The chemical problem at this site was to satisfy two kinds of surface at once: exposed hydrophobic side chains, where a helix met the edge of a β-sheet, and the charged residues around them, mostly glutamates. A binder had to cover the former without stranding the latter away from water or a polar partner.

The target was a bacterial OmpA-like domain-containing protein: MYVNFDTDQTTIRPESEPTVAEVVTLLRQHPQLRLGVEGHTDNTGSPAHNRQLSQGRAQAVVAKLTQAGIATERLRAAGFGSDKPLVANDTEPHKAQNRRVELVKL

The starting binder was a nanobody (VHH): QVQLAESGGGLVQPGGSLRLSCSASGGFGSFSLAGWYRQAPGKQRELVASIIILRGGFTNYADSVKGRFTISRDNVEKRVYLEMNNLKPEDTAVYYCNARRLLKDYWGQGTQVTVSS

In silico complex, binder last:
Amino acid sequence: MYVNFDTDQTTIRPESEPTVAEVVTLLRQHPQLRLGVEGHTDNTGSPAHNRQLSQGRAQAVVAKLTQAGIATERLRAAGFGSDKPLVANDTEPHKAQNRRVELVKL
Amino acid sequence: QVQLAESGGGLVQPGGSLRLSCSASGGFGSFSLAGWYRQAPGKQRELVASIIILRGGFTNYADSVKGRFTISRDNVEKRVYLEMNNLKPEDTAVYYCNARRLLKDYWGQGTQVTVSS
């Protein structure tokens, strides 16, 4: 499951709202589940900018989850910049896939 | 089009083992949840095991199968498995693969498991 973003944005795209709702449902159905929320960028821009941007993306997703009533202690945000690409940053469609938040079981 | 296909069902003696497999066209990566349900004649379909599709995974089992059944996922082969050990007559049912995406459930056609001496 991924939440995607436009270039240089921390705003969750409208088409990702159903995915966020799905995550809320899973967290409610599984009270023992704790999630890492990991932000990522494509390789455009400086490493420092990408680290900040990816952290902001992770925090935006956490904010959506807490607004839906998920306890903050169940969630951990982290940003990884462009250090962990999902796919090669060789085409715009591939870069779009890298502009994401991933969900990880803690 | 989402297409789920089960295999691995059959007849087995009590105490025996079976491994069910479910394939999804395009794999399971787009789903939030995958799992196995079963339905015996005249009974309601019940959850057997589920796995949340996230890095690290998160599994859940019905109490009646804990310690005997194991769910797993292989994203390379685009399959979800149910390993069933120490089978009992009460495990006799049609087993259905299930996957969920965007709060929608998708189902396979089912595979019969019969445990009989």

Residues are numbered sequentially along each chain, without an antibody numbering scheme. All structures and outcomes here were computed predictions about the interface, and none was measured.

Initially, the nanobody's CDR2 lay against the target's last strand and one end of the helix, while CDR1 and CDR3 gathered around target Glu22. A script made each design from the baseline, meaning the best design up to that point.

## Design 1: Arg55→Ser and Gly57→Arg

In CDR2, Arg55 had formed salt bridges with target Glu38 and Glu102, leaned on Val104 and shared a backbone hydrogen bond with Lys105. Binder Gly57 had only grazed that lysine. The edited nanobody was far less likely to bind, by the model, and could not be placed reliably. Apparently an arginine two positions along was no substitute for the original.

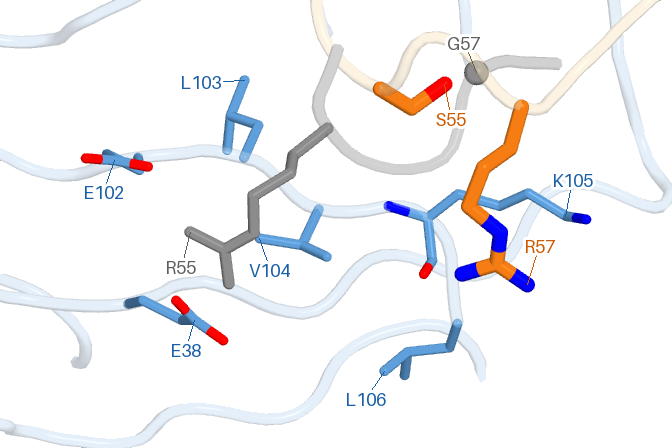
Arg55→Ser and Gly57→Arg overlaid on the earlier pose near target Glu38, Glu102 and Lys105, with old side chains gray, new ones orange and target residues blue. These views use one predicted model apiece and draw its polar contacts as dashes; the text follows the consensus of the predictions, so the two can differ.

## Design 2: Arg100→Tyr and Leu103→Asn

Both CDR3 residues had rested against target Glu22, and binder Leu103 had also touched target Thr25 and hydrogen-bonded to Glu22 through its backbone. This pair came out far behind in the prediction, with no dependable binding geometry. Removing a positive charge beside the glutamate may have hurt, as may losing the leucine's packing.

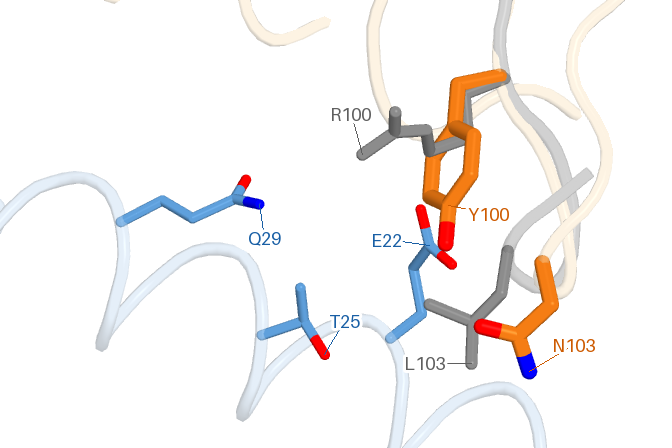
Arg100→Tyr and Leu103→Asn on the earlier pose, beside target Glu22, Thr25 and Gln29.

## Design 3: Leu54→Met and Phe58→Leu

These CDR2 residues had supplied nonpolar contact, Leu54 to target Val104 and Lys105, and Phe58 to target His30, Leu33 and Lys105. The modelled interaction got much weaker, and no convincing complex emerged. Both replacements were still hydrophobic, which suggested that shape mattered at one or both positions.

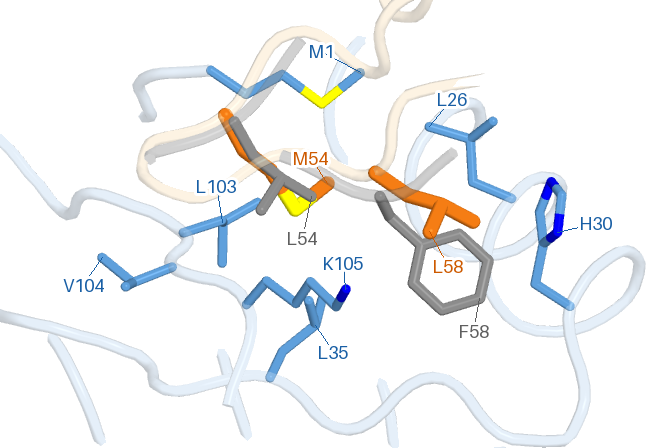
Leu54→Met and Phe58→Leu among target Leu26, His30, Val104 and Lys105.

## Design 4: Arg55→Leu and Gly56→Glu

Binder Arg55 had paired with target Glu38 and Glu102, while neighbouring Gly56 had skimmed target Lys105. The edits were predicted to destabilize the complex greatly, leaving its arrangement uncertain. Removing a cation and adding an anion probably made the loop a poor match for this acidic patch.

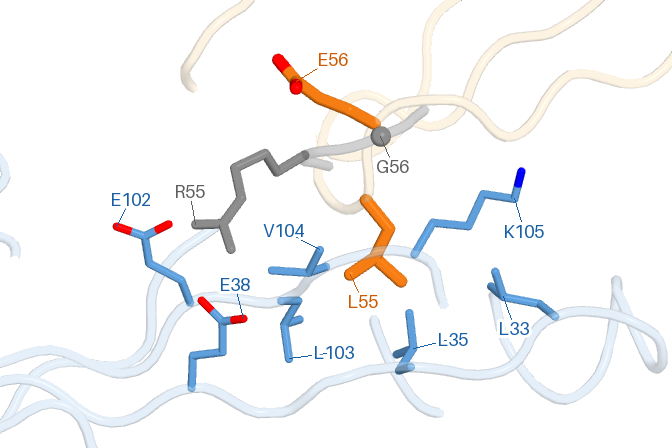
Arg55→Leu and Gly56→Glu superimposed on the earlier pose, with target Glu38, Glu102 and Lys105.

## Design 5: Ser32→Pro and Phe58→Tyr

Ser32 in CDR1 had touched target Met1 and hydrogen-bonded to Glu22, and binder Phe58 had sat against target His30, Leu33 and Lys105. By the model, binding became much less likely, with no trustworthy contacts to inspect. Proline cannot donate a hydrogen bond and tyrosine adds a hydroxyl that needs accommodating, so either could have been responsible.

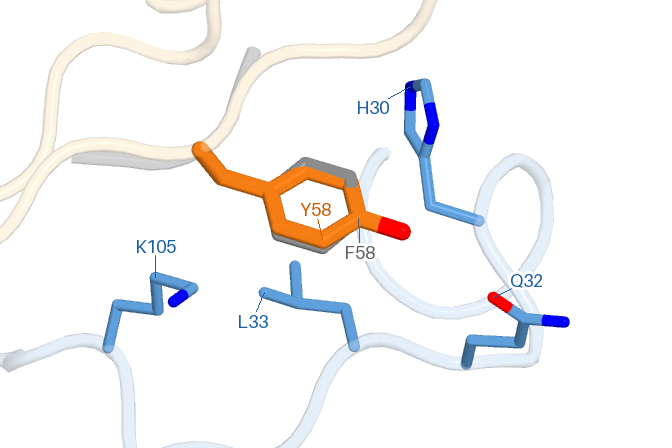
Phe58→Tyr beside target His30, Gln32, Leu33 and Lys105.

## Design 6: Ser32→Glu and Arg55→Tyr

Each original residue had engaged target carboxylates: Glu22 for the serine, Glu38 and Glu102 for the arginine. The design fell far behind the baseline in the prediction and found no clear docking position. Electrostatics offered a plausible reason, since one edit put an acid near an acid and the other removed the charge needed for salt bridges.

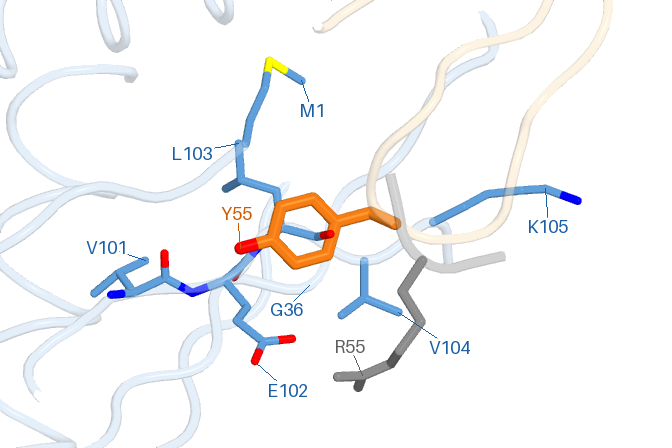
Arg55→Tyr laid onto the earlier pose near target Glu102, Val104 and Lys105.

## Design 7: Arg100→Tyr and Leu103→His

In CDR3, Arg100 had contacted target Glu22, and the leucine had covered Glu22 and Thr25 on the same helix. The modelled interaction weakened sharply, and the nanobody's placement became unreliable. Two rigid rings may have fitted poorly there, though their separate effects were unknown.

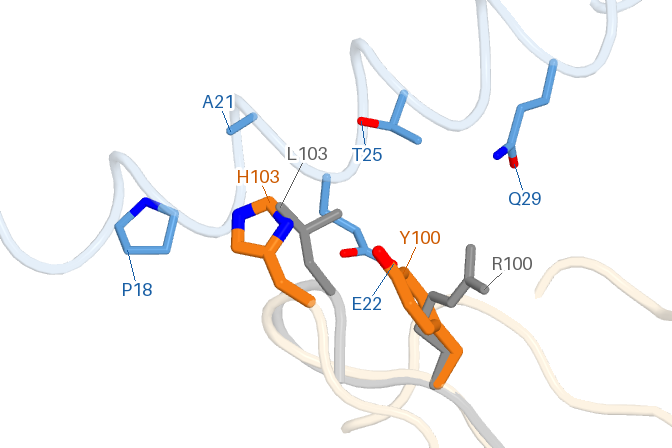
Arg100→Tyr and Leu103→His on the earlier pose, facing target Pro18, Glu22 and Thr25.

## Design 8: Ser32→Ala and Arg100→Trp

Binder Ser32 and Arg100 had both touched target Glu22, the serine adding a hydrogen bond. Replacing them was predicted to destabilize the complex severely, and no well-defined interface remained. The glutamate had presumably lost favorable surroundings, with a hydroxyl and a positive charge gone together.

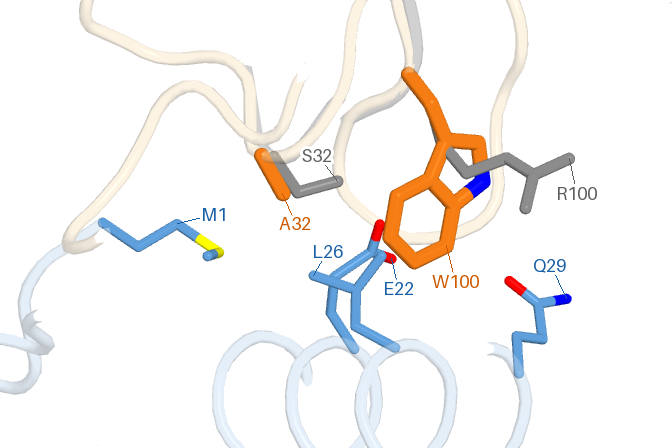
Ser32→Ala and Arg100→Trp overlaid on the earlier pose, with target Met1, Glu22, Leu26 and Gln29.

## Design 9: Leu54→Ile and Gly56→Phe

Leu54 in CDR2 had lain against target Val104 and Lys105, whereas binder Gly56 had hardly reached the lysine. This design was far less likely to bind, by the model, and gave no credible pose. The loop may have needed glycine's small size or backbone freedom, but this pair alone could not separate that from the change in branching at 54.

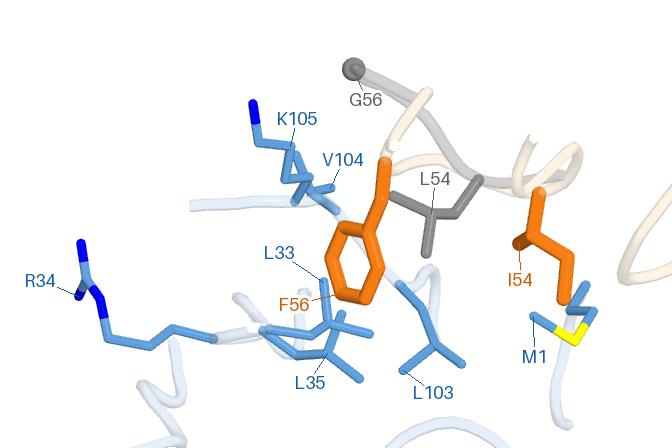
Leu54→Ile and Gly56→Phe on the earlier pose, near target Leu35, Val104 and Lys105.

## Design 10: Ser32→Lys and Arg55→Lys

Binder Ser32 had hydrogen-bonded to target Glu22, and binder Arg55 had bridged target Glu38 and Glu102. The double lysine came out far behind in the prediction, without a settled orientation. Positive charge alone seemed insufficient: lysine lacks arginine's broad, flat array of hydrogen-bond donors, and it may also have been too long for the serine's place.

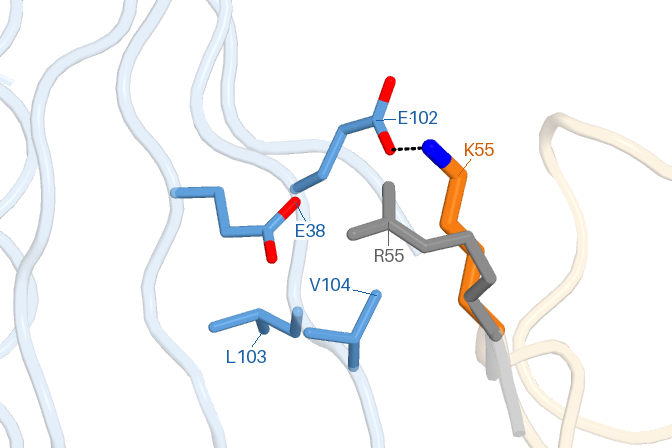
Arg55→Lys with target Glu38, Glu102, Leu103 and Val104.

## Design 11: Arg100→Trp and Leu103→Met

The binder's arginine and leucine had both met the target helix at Glu22, with the leucine extending to Thr25. The modelled interaction again got much weaker, and new contacts could not be assigned. Every design replacing Arg100 had now fared badly, hinting that an aromatic ring suited it poorly, although each had carried a second edit.

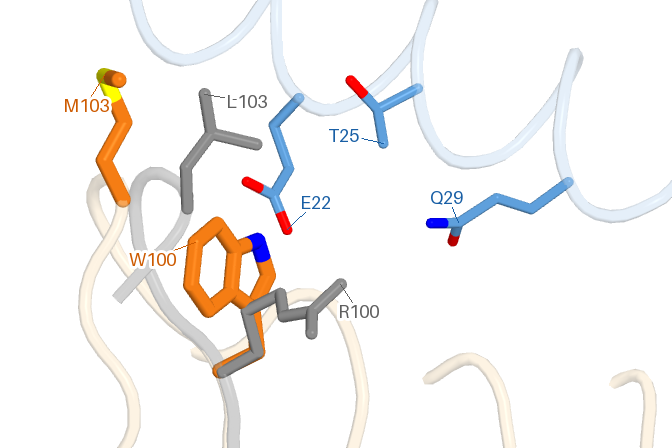
Arg100→Trp and Leu103→Met superimposed on the earlier pose, beside target Glu22, Thr25 and Gln29.

## Design 12: Leu33→Ile and Leu103→Gly

The binder's Leu33, in CDR1, had made no consistent contact. Its Leu103 had packed against target Glu22 and Thr25 and made a backbone hydrogen bond to Glu22. This design came out ahead in the prediction, and both edits entered the baseline.

Ile33 now reached target Leu26, while Gly103 gave up the packing but kept the hydrogen bond. The β-branched isoleucine may have presented its nonpolar surface better, and the side chain at 103 appeared dispensable, but neither edit could be credited alone.

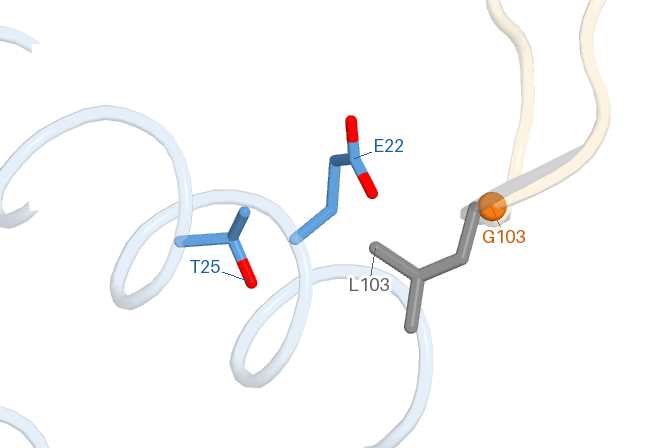
Leu103→Gly next to target Glu22 and Thr25.

## Design 13: Ile33→Leu and Leu102→Ile

In the new baseline, binder Ile33 had touched target Leu26, and Leu102 in CDR3 had rested on target Pro18. The edits were predicted to destabilize the complex and were not kept.

The restored leucine again lacked a steady partner, and Ile102 traded the Pro18 contact for a backbone hydrogen bond to target Glu22. The nanobody also shifted. Its Ile53 met target Met1, its Leu54 left target Val104 and Lys105 for Met1 and Leu26, and its Phe58 lost target His30. The new contacts apparently did not repay those lost.

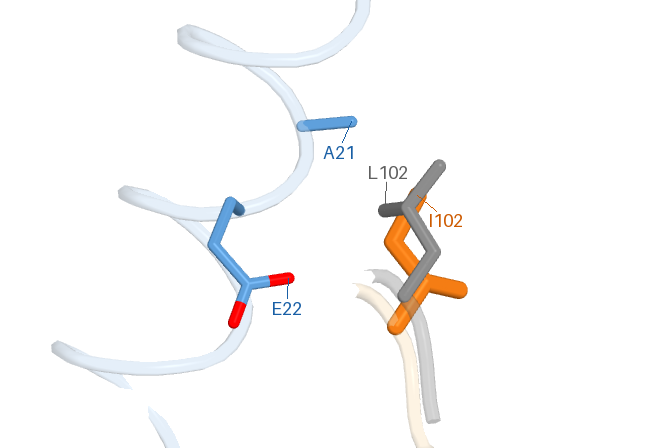
Leu102→Ile near target Ala21 and Glu22, with the old binder laid onto the new pose.

## Design 14: Leu102→Asn and Gly103→Arg

Within CDR3, Leu102 had covered target Pro18 and the Gly103 backbone had bonded to target Glu22. Binding was much less likely, by the model, which offered no reliable arrangement. Asparagine was probably a poor partner for the nonpolar proline ring, and arginine's bulk may have outweighed any attraction to the glutamate.

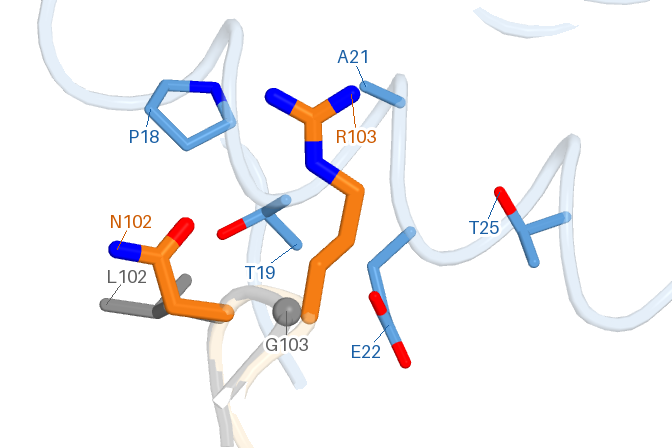
Leu102→Asn and Gly103→Arg on the earlier pose, with target Pro18, Glu22 and Thr25.

## Design 15: Leu54→Glu and Gly56→Phe

Binder Leu54 had packed along target Val104 and Lys105, with binder Gly56 just brushing the latter. The prediction put this design far behind, its position on the target unresolved. Burying a carboxylate could have been costly even near a lysine, and the phenylalanine was again a suspect.

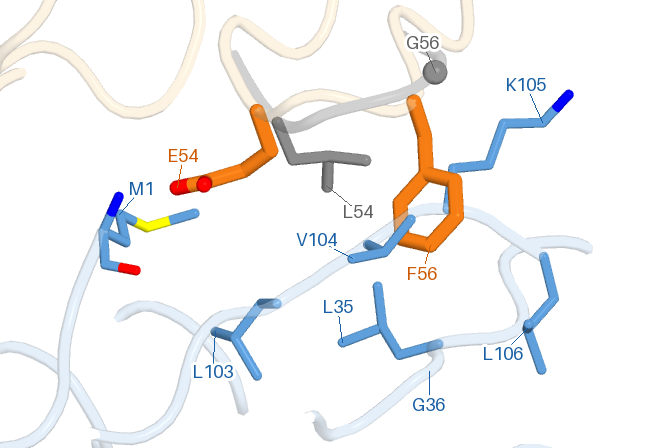
Leu54→Glu and Gly56→Phe overlaid on the earlier pose, near target Leu35, Val104 and Lys105.

## Design 16: Ile33→Val and Leu54→Ile

Ile33 in CDR1 had contacted target Leu26, and Leu54 in CDR2 had contacted target Val104 and Lys105. The modelled interaction got much stronger, making this the baseline.

Val33 held on to target Leu26, while Ile54 now packed against target Leu103 and Lys105. Binder Arg55 gained a backbone-to-backbone hydrogen bond with target Leu103, and framework Asn60 regained the contact with target His30 seen at the start. Together, the two β-branched residues may have seated CDR2 more snugly along the strand. Ile54 had also appeared in design 9, which pointed toward Phe56 as the problem there, though the backgrounds differed.

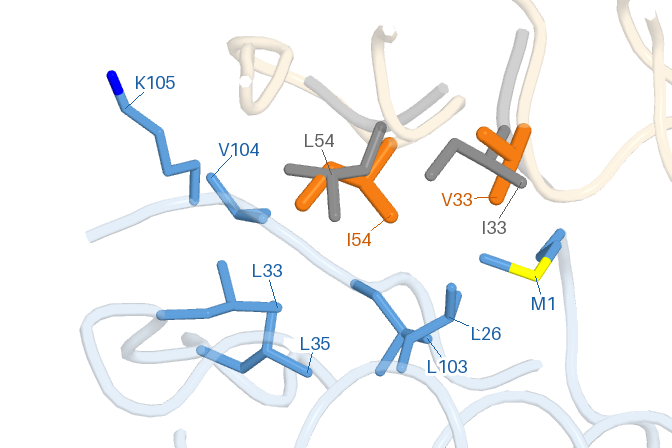
Ile33→Val and Leu54→Ile among target Leu26, Leu103, Val104 and Lys105.

## Design 17: Gly29→Ile and Ile54→Tyr

Gly29 in CDR1 had made only glancing contact with target Met1, and binder Ile54 had nestled against target Leu103 and Lys105. The pair was predicted to destabilize the complex badly, yielding no dependable structure. Tyrosine may have been too large beside the strand, or CDR1 may have needed its flexible glycine.

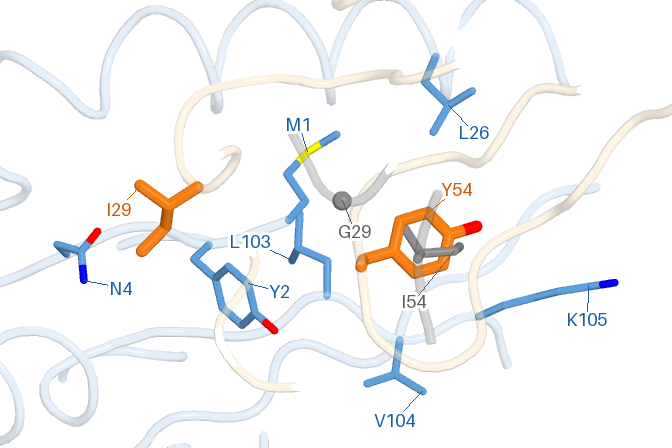
Gly29→Ile and Ile54→Tyr with target Met1, Leu26, Leu103 and Lys105.

## What the predictions favored

Design 16 was the best overall, far ahead of the start in the prediction, although its modelled interface was only moderately confident. It carried Leu33→Val, Leu54→Ile and Leu103→Gly.

Its sequence was: QVQLAESGGGLVQPGGSLRLSCSASGGFGSFSVAGWYRQAPGKQRELVASIIIIRGGFTNYADSVKGRFTISRDNVEKRVYLEMNNLKPEDTAVYYCNARRLGKDYWGQGTQVTVSS

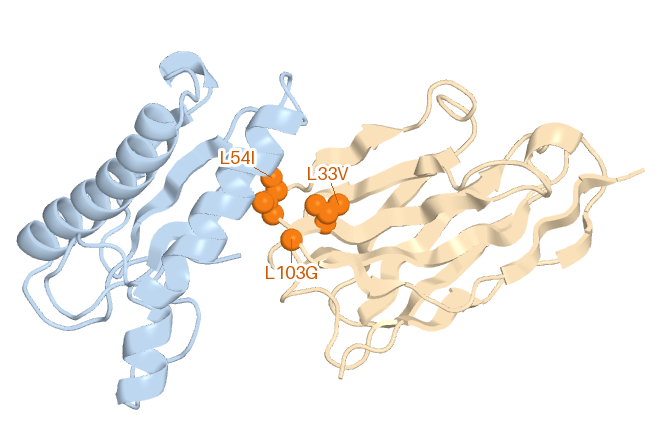
The final complex, with the target pale blue, the binder pale orange and side chains that differ from the start as orange spheres.

Since edits always came in pairs, preferences at single positions remained inferences. Along the target strand, the predictions favored Ile54 for compact nonpolar packing and Arg55 for backbone pairing and salt bridges to target Glu38 and Glu102. Binder Val33, Ile52 and Phe58 supplied hydrophobic cover around target Leu26 and His30, supported by framework Asn60. At target Glu22, the favored partners were a small hydrogen-bonding side chain, Ser32, and the backbone of Gly103, with binder Leu102 covering target Pro18.

The predictions argued against replacing the binder's Arg55, Ser32 or Phe58, adding acids to CDR2, or putting bulky residues at its glycines 29, 56 and 57. Designs with aromatics at 54 or 100 also fared poorly, even though Arg100 was not among the final contacts. What this target favored, by the model, was keeping the polar anchors intact while making small changes in hydrophobic shape beside them.